Student: The target is the sulfurtransferase TusA. Where does the nanobody sit on it, given these sequences?

Target: MSENIHTLDARGLNCPLPILKTKKAIAALAAGDILEVTSTDPGSVKDLDSFCSQTGHEMVSSEQLENGFFFRIRKV

Starting nanobody: QLQLVESGGGLVQAGGSMRLSCAASGSVADVPFGWHRQAPGKQRELVAAIIGRLTIYDDSVKGRFTISRDNTKNTVYLQMNSLKVEDTAVYYCARYDLGYDITEYWGQGTQVTVSS

Predicted structure:
């Protein structure tokens, strides 16, 4: 199974907007695909974790960058 | 134009309960809504959001606050239980339309004051 990587730029957006965009973007993906999300609101770390928990999607990685946050979420 | 009117705020003793309402001039079904709050001297912060079946809560209110909606009344609620003095803030209702770009609609806010 091949996994495709898609990107979403949610920098500059305050919560819950990164979650809203993530939900919309991941709905268009195939199972196994990766959505890479970039954000700047610190609240997005907790909120995207909760999103994955409630939806069953996999948080593959969650990283703090110099000026933001980076996530890899696998559509399950 | 879409209008959001918050109500239900006021003074309440710590440990008490209060329900905030956000009456919308249009349908609330399947539309993302959030409750935010801003305490004096602080940034406005997300308290709770409802996005389809997904609910999101700030850690400081998880287990105490519940966001819900009544589609027949075009109203979104925030039930606040076990209130603490640190919950004192102006509470704002927000609606998010995810068209081509995100559009945010905000109410005017309702004051919640929790006394010890």

Tutor: On a mostly helical surface, including target Pro16 to Lys24 and Lys46 to Gln54. Both chains are numbered sequentially, with no antibody scheme. All structures and binding outcomes here are predictions, with no measurements behind them. Each mutant is made from, and compared with, the best design so far, called the template.

Student: What do P32V and E104Y do? In the binder, Pro32 of CDR1 rests on target Leu20, and Glu104 of CDR3 grazes target Leu17.

Tutor: Predicted binding is greatly reduced. Val32 still meets Leu20 and Tyr104 settles against Leu17, but binder Tyr96 loses Leu17. The new tyrosine may displace it, though the two replacements can't be judged separately.

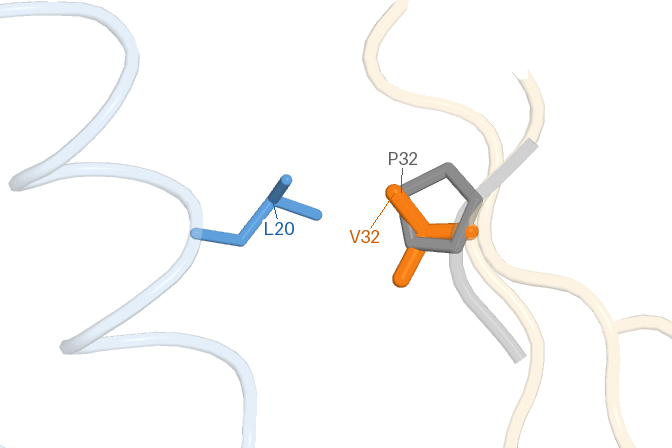
P32V is shown by target Leu20, with the old side chain gray, the new one orange and the target blue. In every panel, a dashed line is a polar contact in that particular model; the description keeps to bonds found in a majority of the models.

Student: And L98I? Binder Leu98, in CDR3, touches target Leu20 and makes a backbone hydrogen bond to Lys24.

Tutor: Predicted binding is essentially unchanged, so the template stays. Ile98 lies against both residues without the hydrogen bond, perhaps an even trade.

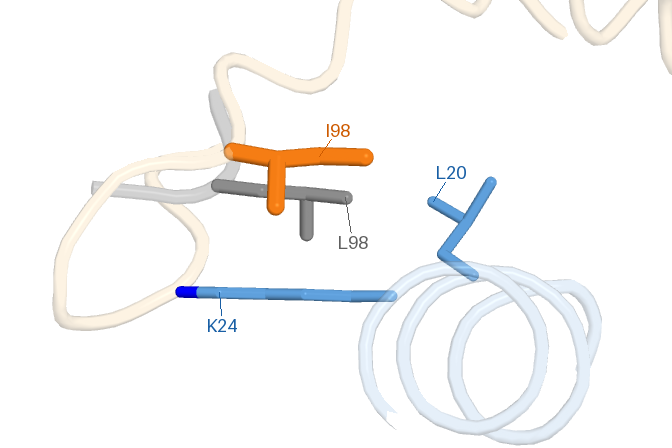
L98I is shown with target Leu20 and Lys24.

Student: Binder Thr55, in CDR2, hydrogen-bonds through its backbone to target Gln54. What about T55H?

Tutor: The modelled interaction stays about the same. His55 keeps the bond, and binder Ile56 picks up target Ile19. A backbone bond probably depends little on this side chain.

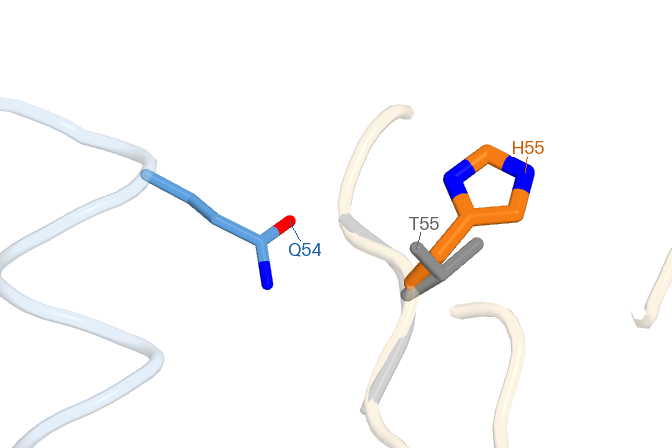
T55H is shown with target Gln54.

Student: Next door, binder Ile56 leans on target Asp47. What does I56L do?

Tutor: This mutant is expected to be a stronger binder and becomes the template. Leu56 reaches target Ile19 as well as Asp47, while binder Ile51 lets go of Ile19. Leucine branches farther from the backbone, which may fit this nonpolar neighbor better.

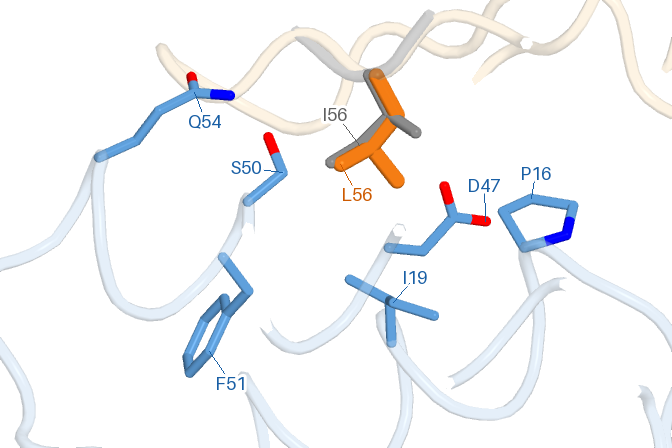
I56L is shown among target residues including Ile19, Asp47 and Phe51.

Student: What about I51L with Y57H, both in CDR2? Ile51 contacts target Leu20 and Lys23, and Tyr57 only brushes target Asp47.

Tutor: Predicted binding hardly moves, and neither is kept. Leu51 trades Lys23 for target Ile19, His57 has no lasting contact, and binder Glu104 gains target Leu17. These shifts may cancel out.

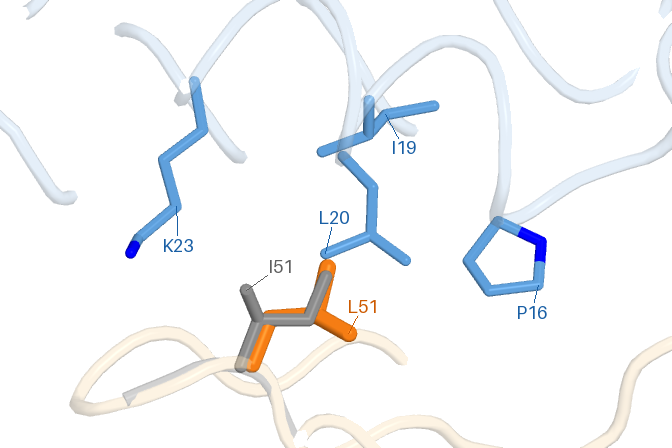
I51L is shown with target Pro16, Ile19, Leu20 and Lys23.

Student: Binder Leu56 sits against target Ile19 and Asp47. How does L56G fare?

Tutor: It is a far poorer predicted binder, with no reliable placement on the target. Glycine removes the side chain and loosens the backbone, and either could explain that.

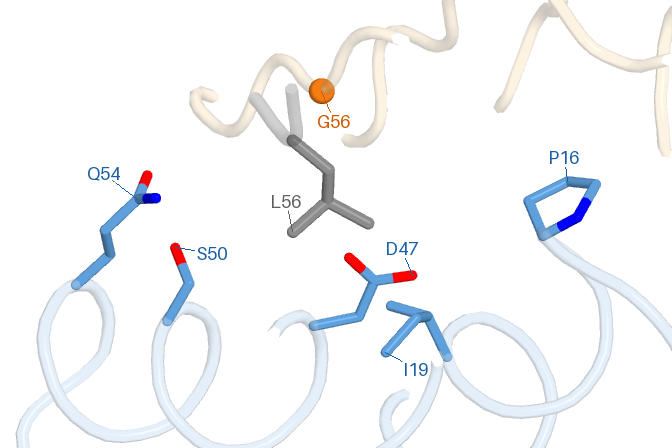
L56G is shown with target residues including Pro16, Ile19 and Asp47.

Student: And Y96D with I102M, in CDR3? Tyr96 covers target Pro16, Leu17 and Leu20, while Ile102 meets target Leu13, Leu17 and Lys21.

Tutor: The modelled interaction gets much weaker, and the complex is too uncertain to read contacts from. A charged aspartate on that hydrophobic patch is a plausible cause, but Met102 may contribute.

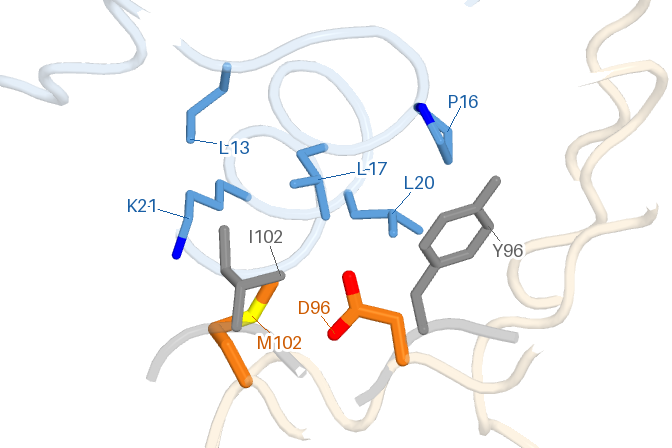
Y96D and I102M are shown with target Leu13, Pro16, Leu17, Leu20 and Lys21.

Student: What happens with P32A and I51W? Both old residues touch target Leu20, and Ile51 also touches target Lys23.

Tutor: Predicted binding is improved, and both enter the template. Ala32 keeps Leu20, while Trp51 spans target Leu20, Lys23 and Lys24. Binder Leu54 gains Lys23 and loses target Gln54. The broad ring probably suits the lysines' hydrocarbon stems, although the gain belongs to the pair.

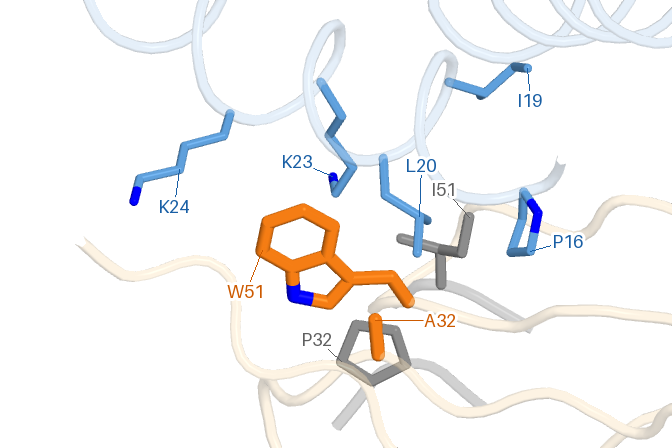
I51W and P32A are shown with target residues including Leu20, Lys23 and Lys24.

Student: Binder Ala49, in CDR2, touches target Pro16. What about A49L?

Tutor: That is expected to be a weaker binder. Leu49 adds target Leu20, binder Leu54 regains target Gln54, and binder Asp59 forms a salt bridge with target Lys46, while binder Ile102 loses target Leu13. The contacts don't readily explain the decline, but extra bulk may shift the fit.

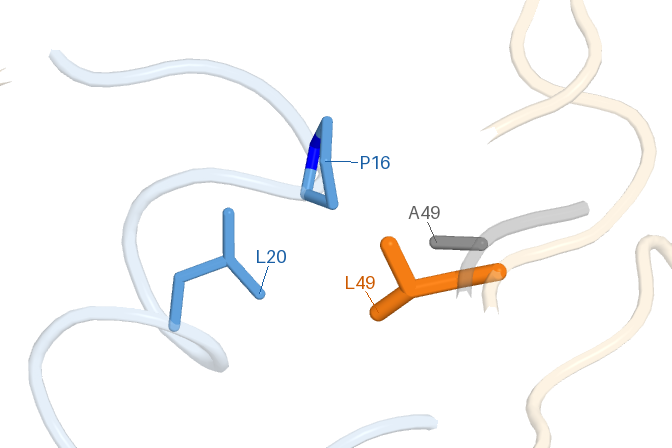
A49L is shown with target Pro16 and Leu20.

Student: And L56N with Y96R? Leu56 contacts target Ile19 and Asp47, and Tyr96 contacts target Pro16, Leu17 and Leu20.

Tutor: Predicted binding is sharply reduced, and no dependable arrangement emerges. Both replacements put strongly polar groups against largely nonpolar surface, which is probably costly, though their shares are unknown.

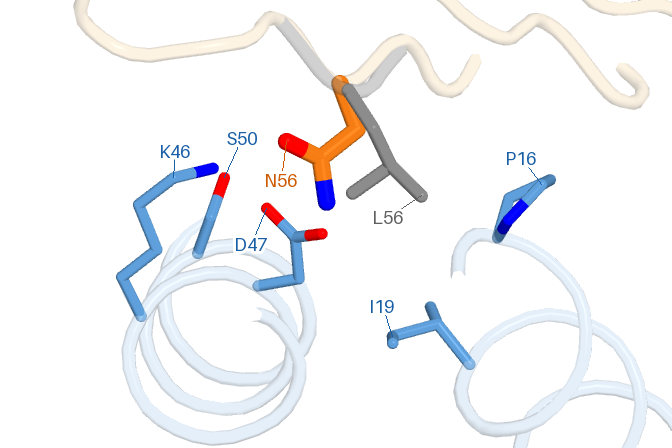
L56N is overlaid on the earlier design's pose, near target Pro16, Ile19 and Asp47.

Student: Binder Leu54, in CDR2, lies against target Lys23 and Phe51. What does L54K do?

Tutor: It makes a much poorer predicted binder. Lys54 leaves both for target Gln54, touching it and hydrogen-bonding to its backbone. Among other shifts, binder Trp51 trades target Lys24 for Ile19. The new bond probably can't repay the lost hydrophobic contact, and target Lys23 may repel the added charge.

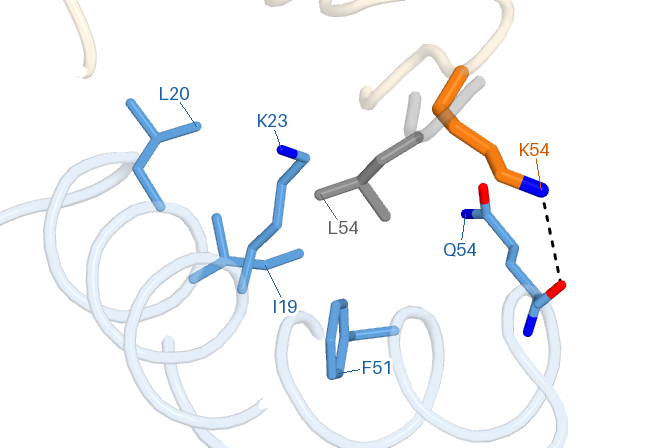
L54K is shown with target residues including Lys23, Phe51 and Gln54.

Student: How about Y96N with G99N? Tyr96 covers target Pro16, Leu17 and Leu20, and Gly99, also in CDR3, skims target Lys24.

Tutor: The modelled interaction gets far weaker. Asn96 keeps the leucines but loses Pro16, Asn99 still only skims Lys24, and binder Asp101 gains a salt bridge to target Lys21. Losing the aromatic ring is the likelier cause, though it isn't isolated.

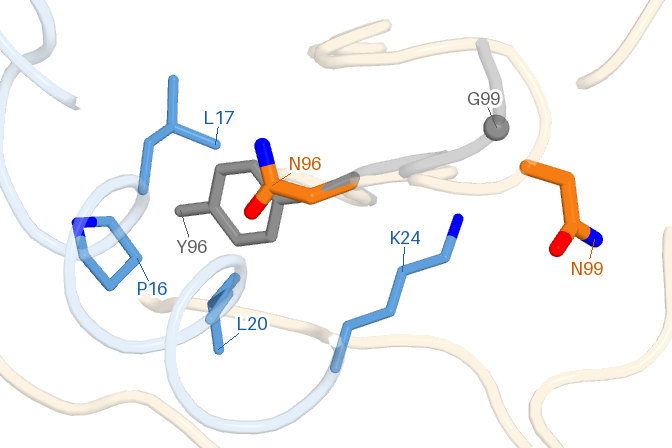
Y96N and G99N are shown with target Pro16, Leu17, Leu20 and Lys24.

Student: What of W51L with D58N, in CDR2? Trp51 spans target Leu20, Lys23 and Lys24, and Asp58 scarcely reaches target Lys46.

Tutor: Predicted binding is reduced. Leu51 misses Lys24, Asn58 has no stable contact, and binder Leu54 and Ile102 each exchange a partner. This fits a benefit from tryptophan's reach, although D58N could also matter.

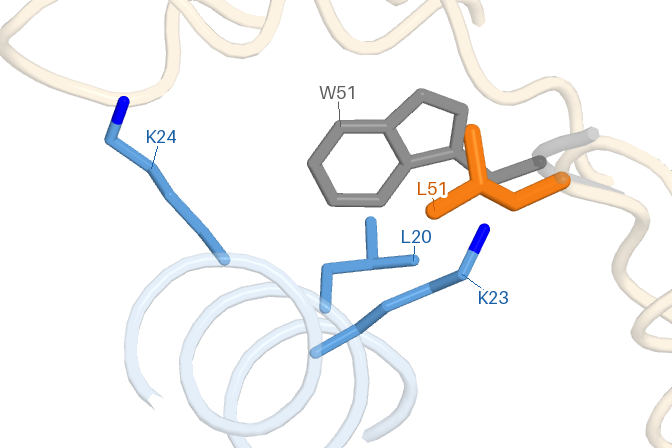
W51L is shown with target Leu20, Lys23 and Lys24.

Student: And L54D with G99L? Leu54 rests on target Lys23 and Phe51, while Gly99 grazes target Lys24.

Tutor: This mutant is expected to be a much weaker binder. Asp54 forms a salt bridge with Lys23 but loses Phe51, and Leu99 remains marginal. Binder Ala49, Trp51 and Thr55 lose their links to target Pro16, Leu20 and Gln54, respectively. Even a complementary charge seems a poor substitute for leucine here, with the caveat that two residues change.

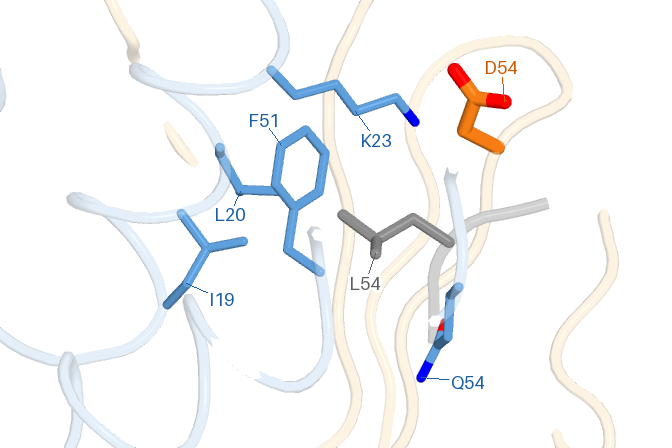
L54D is shown with target residues including Lys23, Phe51 and Gln54.

Student: What do A32P and E104I do? Ala32 touches target Leu20, and Glu104 just brushes target Leu17.

Tutor: The modelled interaction gets stronger, making this the template. Both positions keep the same contacts, but binder Leu54 adds target Gln54 and binder Asp59 forms a salt bridge with target Lys46. Those gains also appear with A49L, so they aren't a full explanation. Proline may steady CDR1, or isoleucine may be a better neighbor for Leu17.

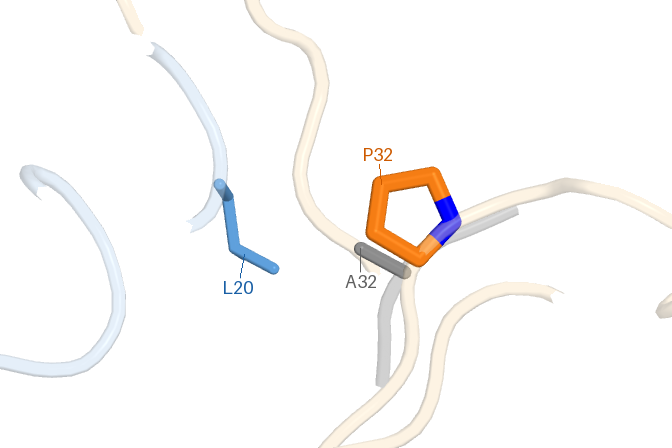
A32P is shown with target Leu20.

Student: Binder Leu54 now meets target Lys23, Phe51 and Gln54. What about L54N?

Tutor: Predicted binding is greatly reduced. Asn54 makes only a hydrogen bond to Gln54. Binder Trp51 shifts from target Lys24 to Ile19, which binder Leu56 loses. With positive, negative and neutral polar residues all faring similarly, lost hydrophobic contact around Phe51 is the likely common cause.

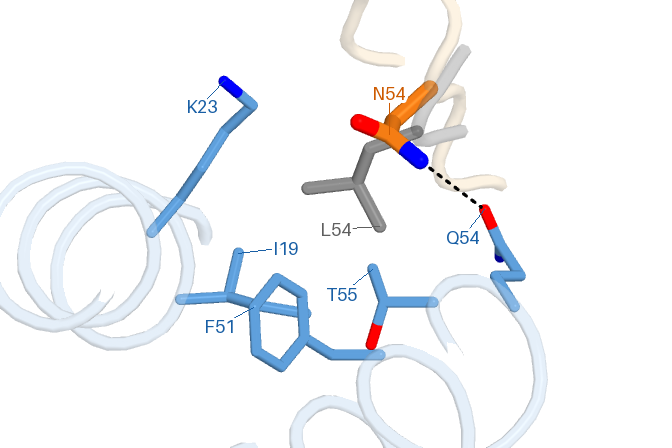
L54N is shown with target residues including Ile19, Lys23, Phe51 and Gln54.

Student: And T55L with L98Q? Thr55 and Leu98 make backbone hydrogen bonds to target Gln54 and Lys24, respectively, and Leu98 also touches target Leu20.

Tutor: The result is a poorer predicted binder. All those contacts persist, so they don't explain it. Glutamine may suit Leu20 less well, but either replacement could be responsible.

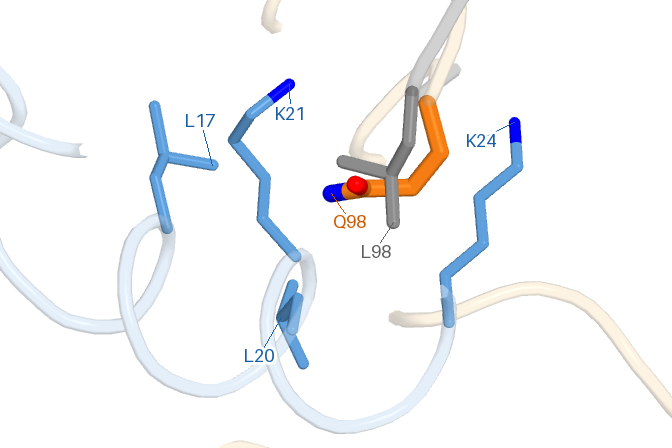
L98Q is shown with target Leu17, Leu20, Lys21 and Lys24.

Student: Binder Arg53, in CDR2, hardly reaches target Gln54. What does R53S do?

Tutor: It leaves predicted binding about level, and the template stands. Ser53 is just as peripheral, which probably explains the tolerance.

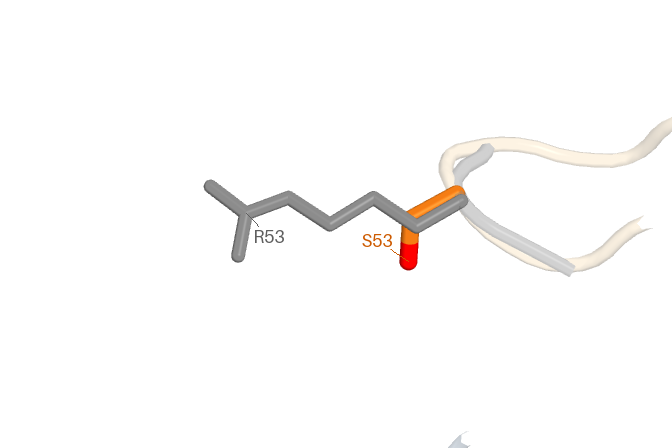
R53S is shown with no target residue near enough to draw.

Student: And G99Q, where the glycine only skims target Lys24?

Tutor: The modelled interaction is about as strong as before, so glycine stays. Gln99 makes a backbone hydrogen bond to Lys24, and binder Leu98 adds target Lys21. Contacts with these flexible lysines may be worth little at this edge.

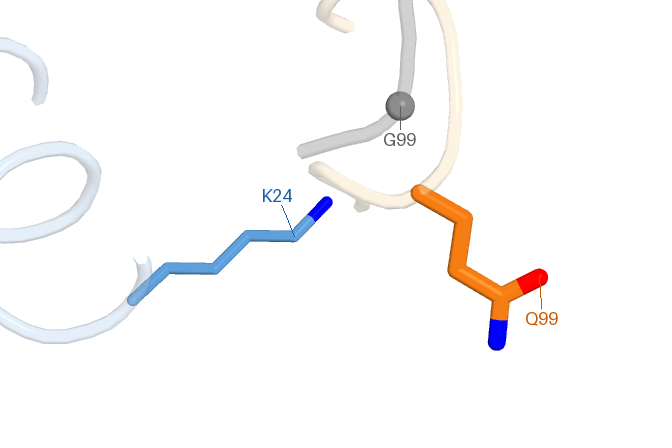
G99Q is shown with target Lys24.

Student: Which design is best overall?

Tutor: The one carrying I51W, I56L and E104I, with Pro32 restored. It is expected to be a much stronger binder than the starting nanobody, and its interface is modelled with confidence.

Final nanobody: QLQLVESGGGLVQAGGSMRLSCAASGSVADVPFGWHRQAPGKQRELVAAIWGRLTLYDDSVKGRFTISRDNTKNTVYLQMNSLKVEDTAVYYCARYDLGYDITIYWGQGTQVTVSS

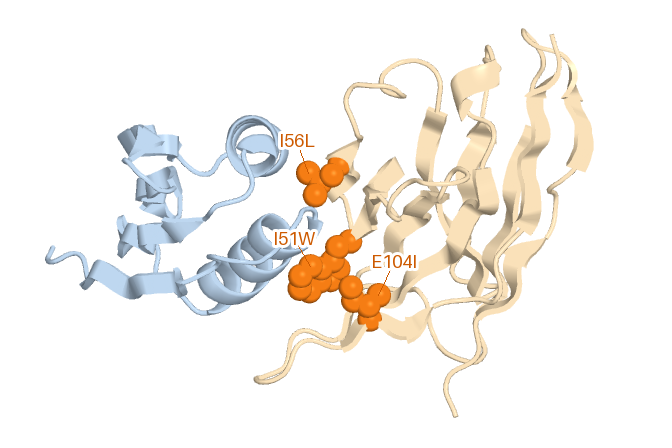
The whole final complex is shown with the target pale blue, the binder pale orange and side chains that differ from the start as orange spheres.

Student: So what does this target want from a binder?

Tutor: The predictions favor well-fitted hydrophobic side chains. In CDR2, that means leucine at 54 against target Lys23 and Phe51, and leucine at 56 against target Ile19 and Asp47, both supported by single replacements. Position 49 does better with alanine than leucine beside target Pro16. Paired replacements suggest tryptophan at 51 across target Leu20, Lys23 and Lys24, and tyrosine at 96 over target Pro16, Leu17 and Leu20.

Around these, binder Pro32, Leu46, Leu98 and Ile102 add nonpolar contact, Thr55 and Leu98 supply backbone hydrogen bonds, and Asp59 pairs with target Lys46. Binder positions 53, 55, 98 and 99 each tolerate the one replacement tried there alone.

The predictions disfavor polar or charged residues at 54 and probably 96, glycine at 56, and added bulk at 49. A new hydrogen bond or salt bridge does not appear to make up for lost hydrophobic fit.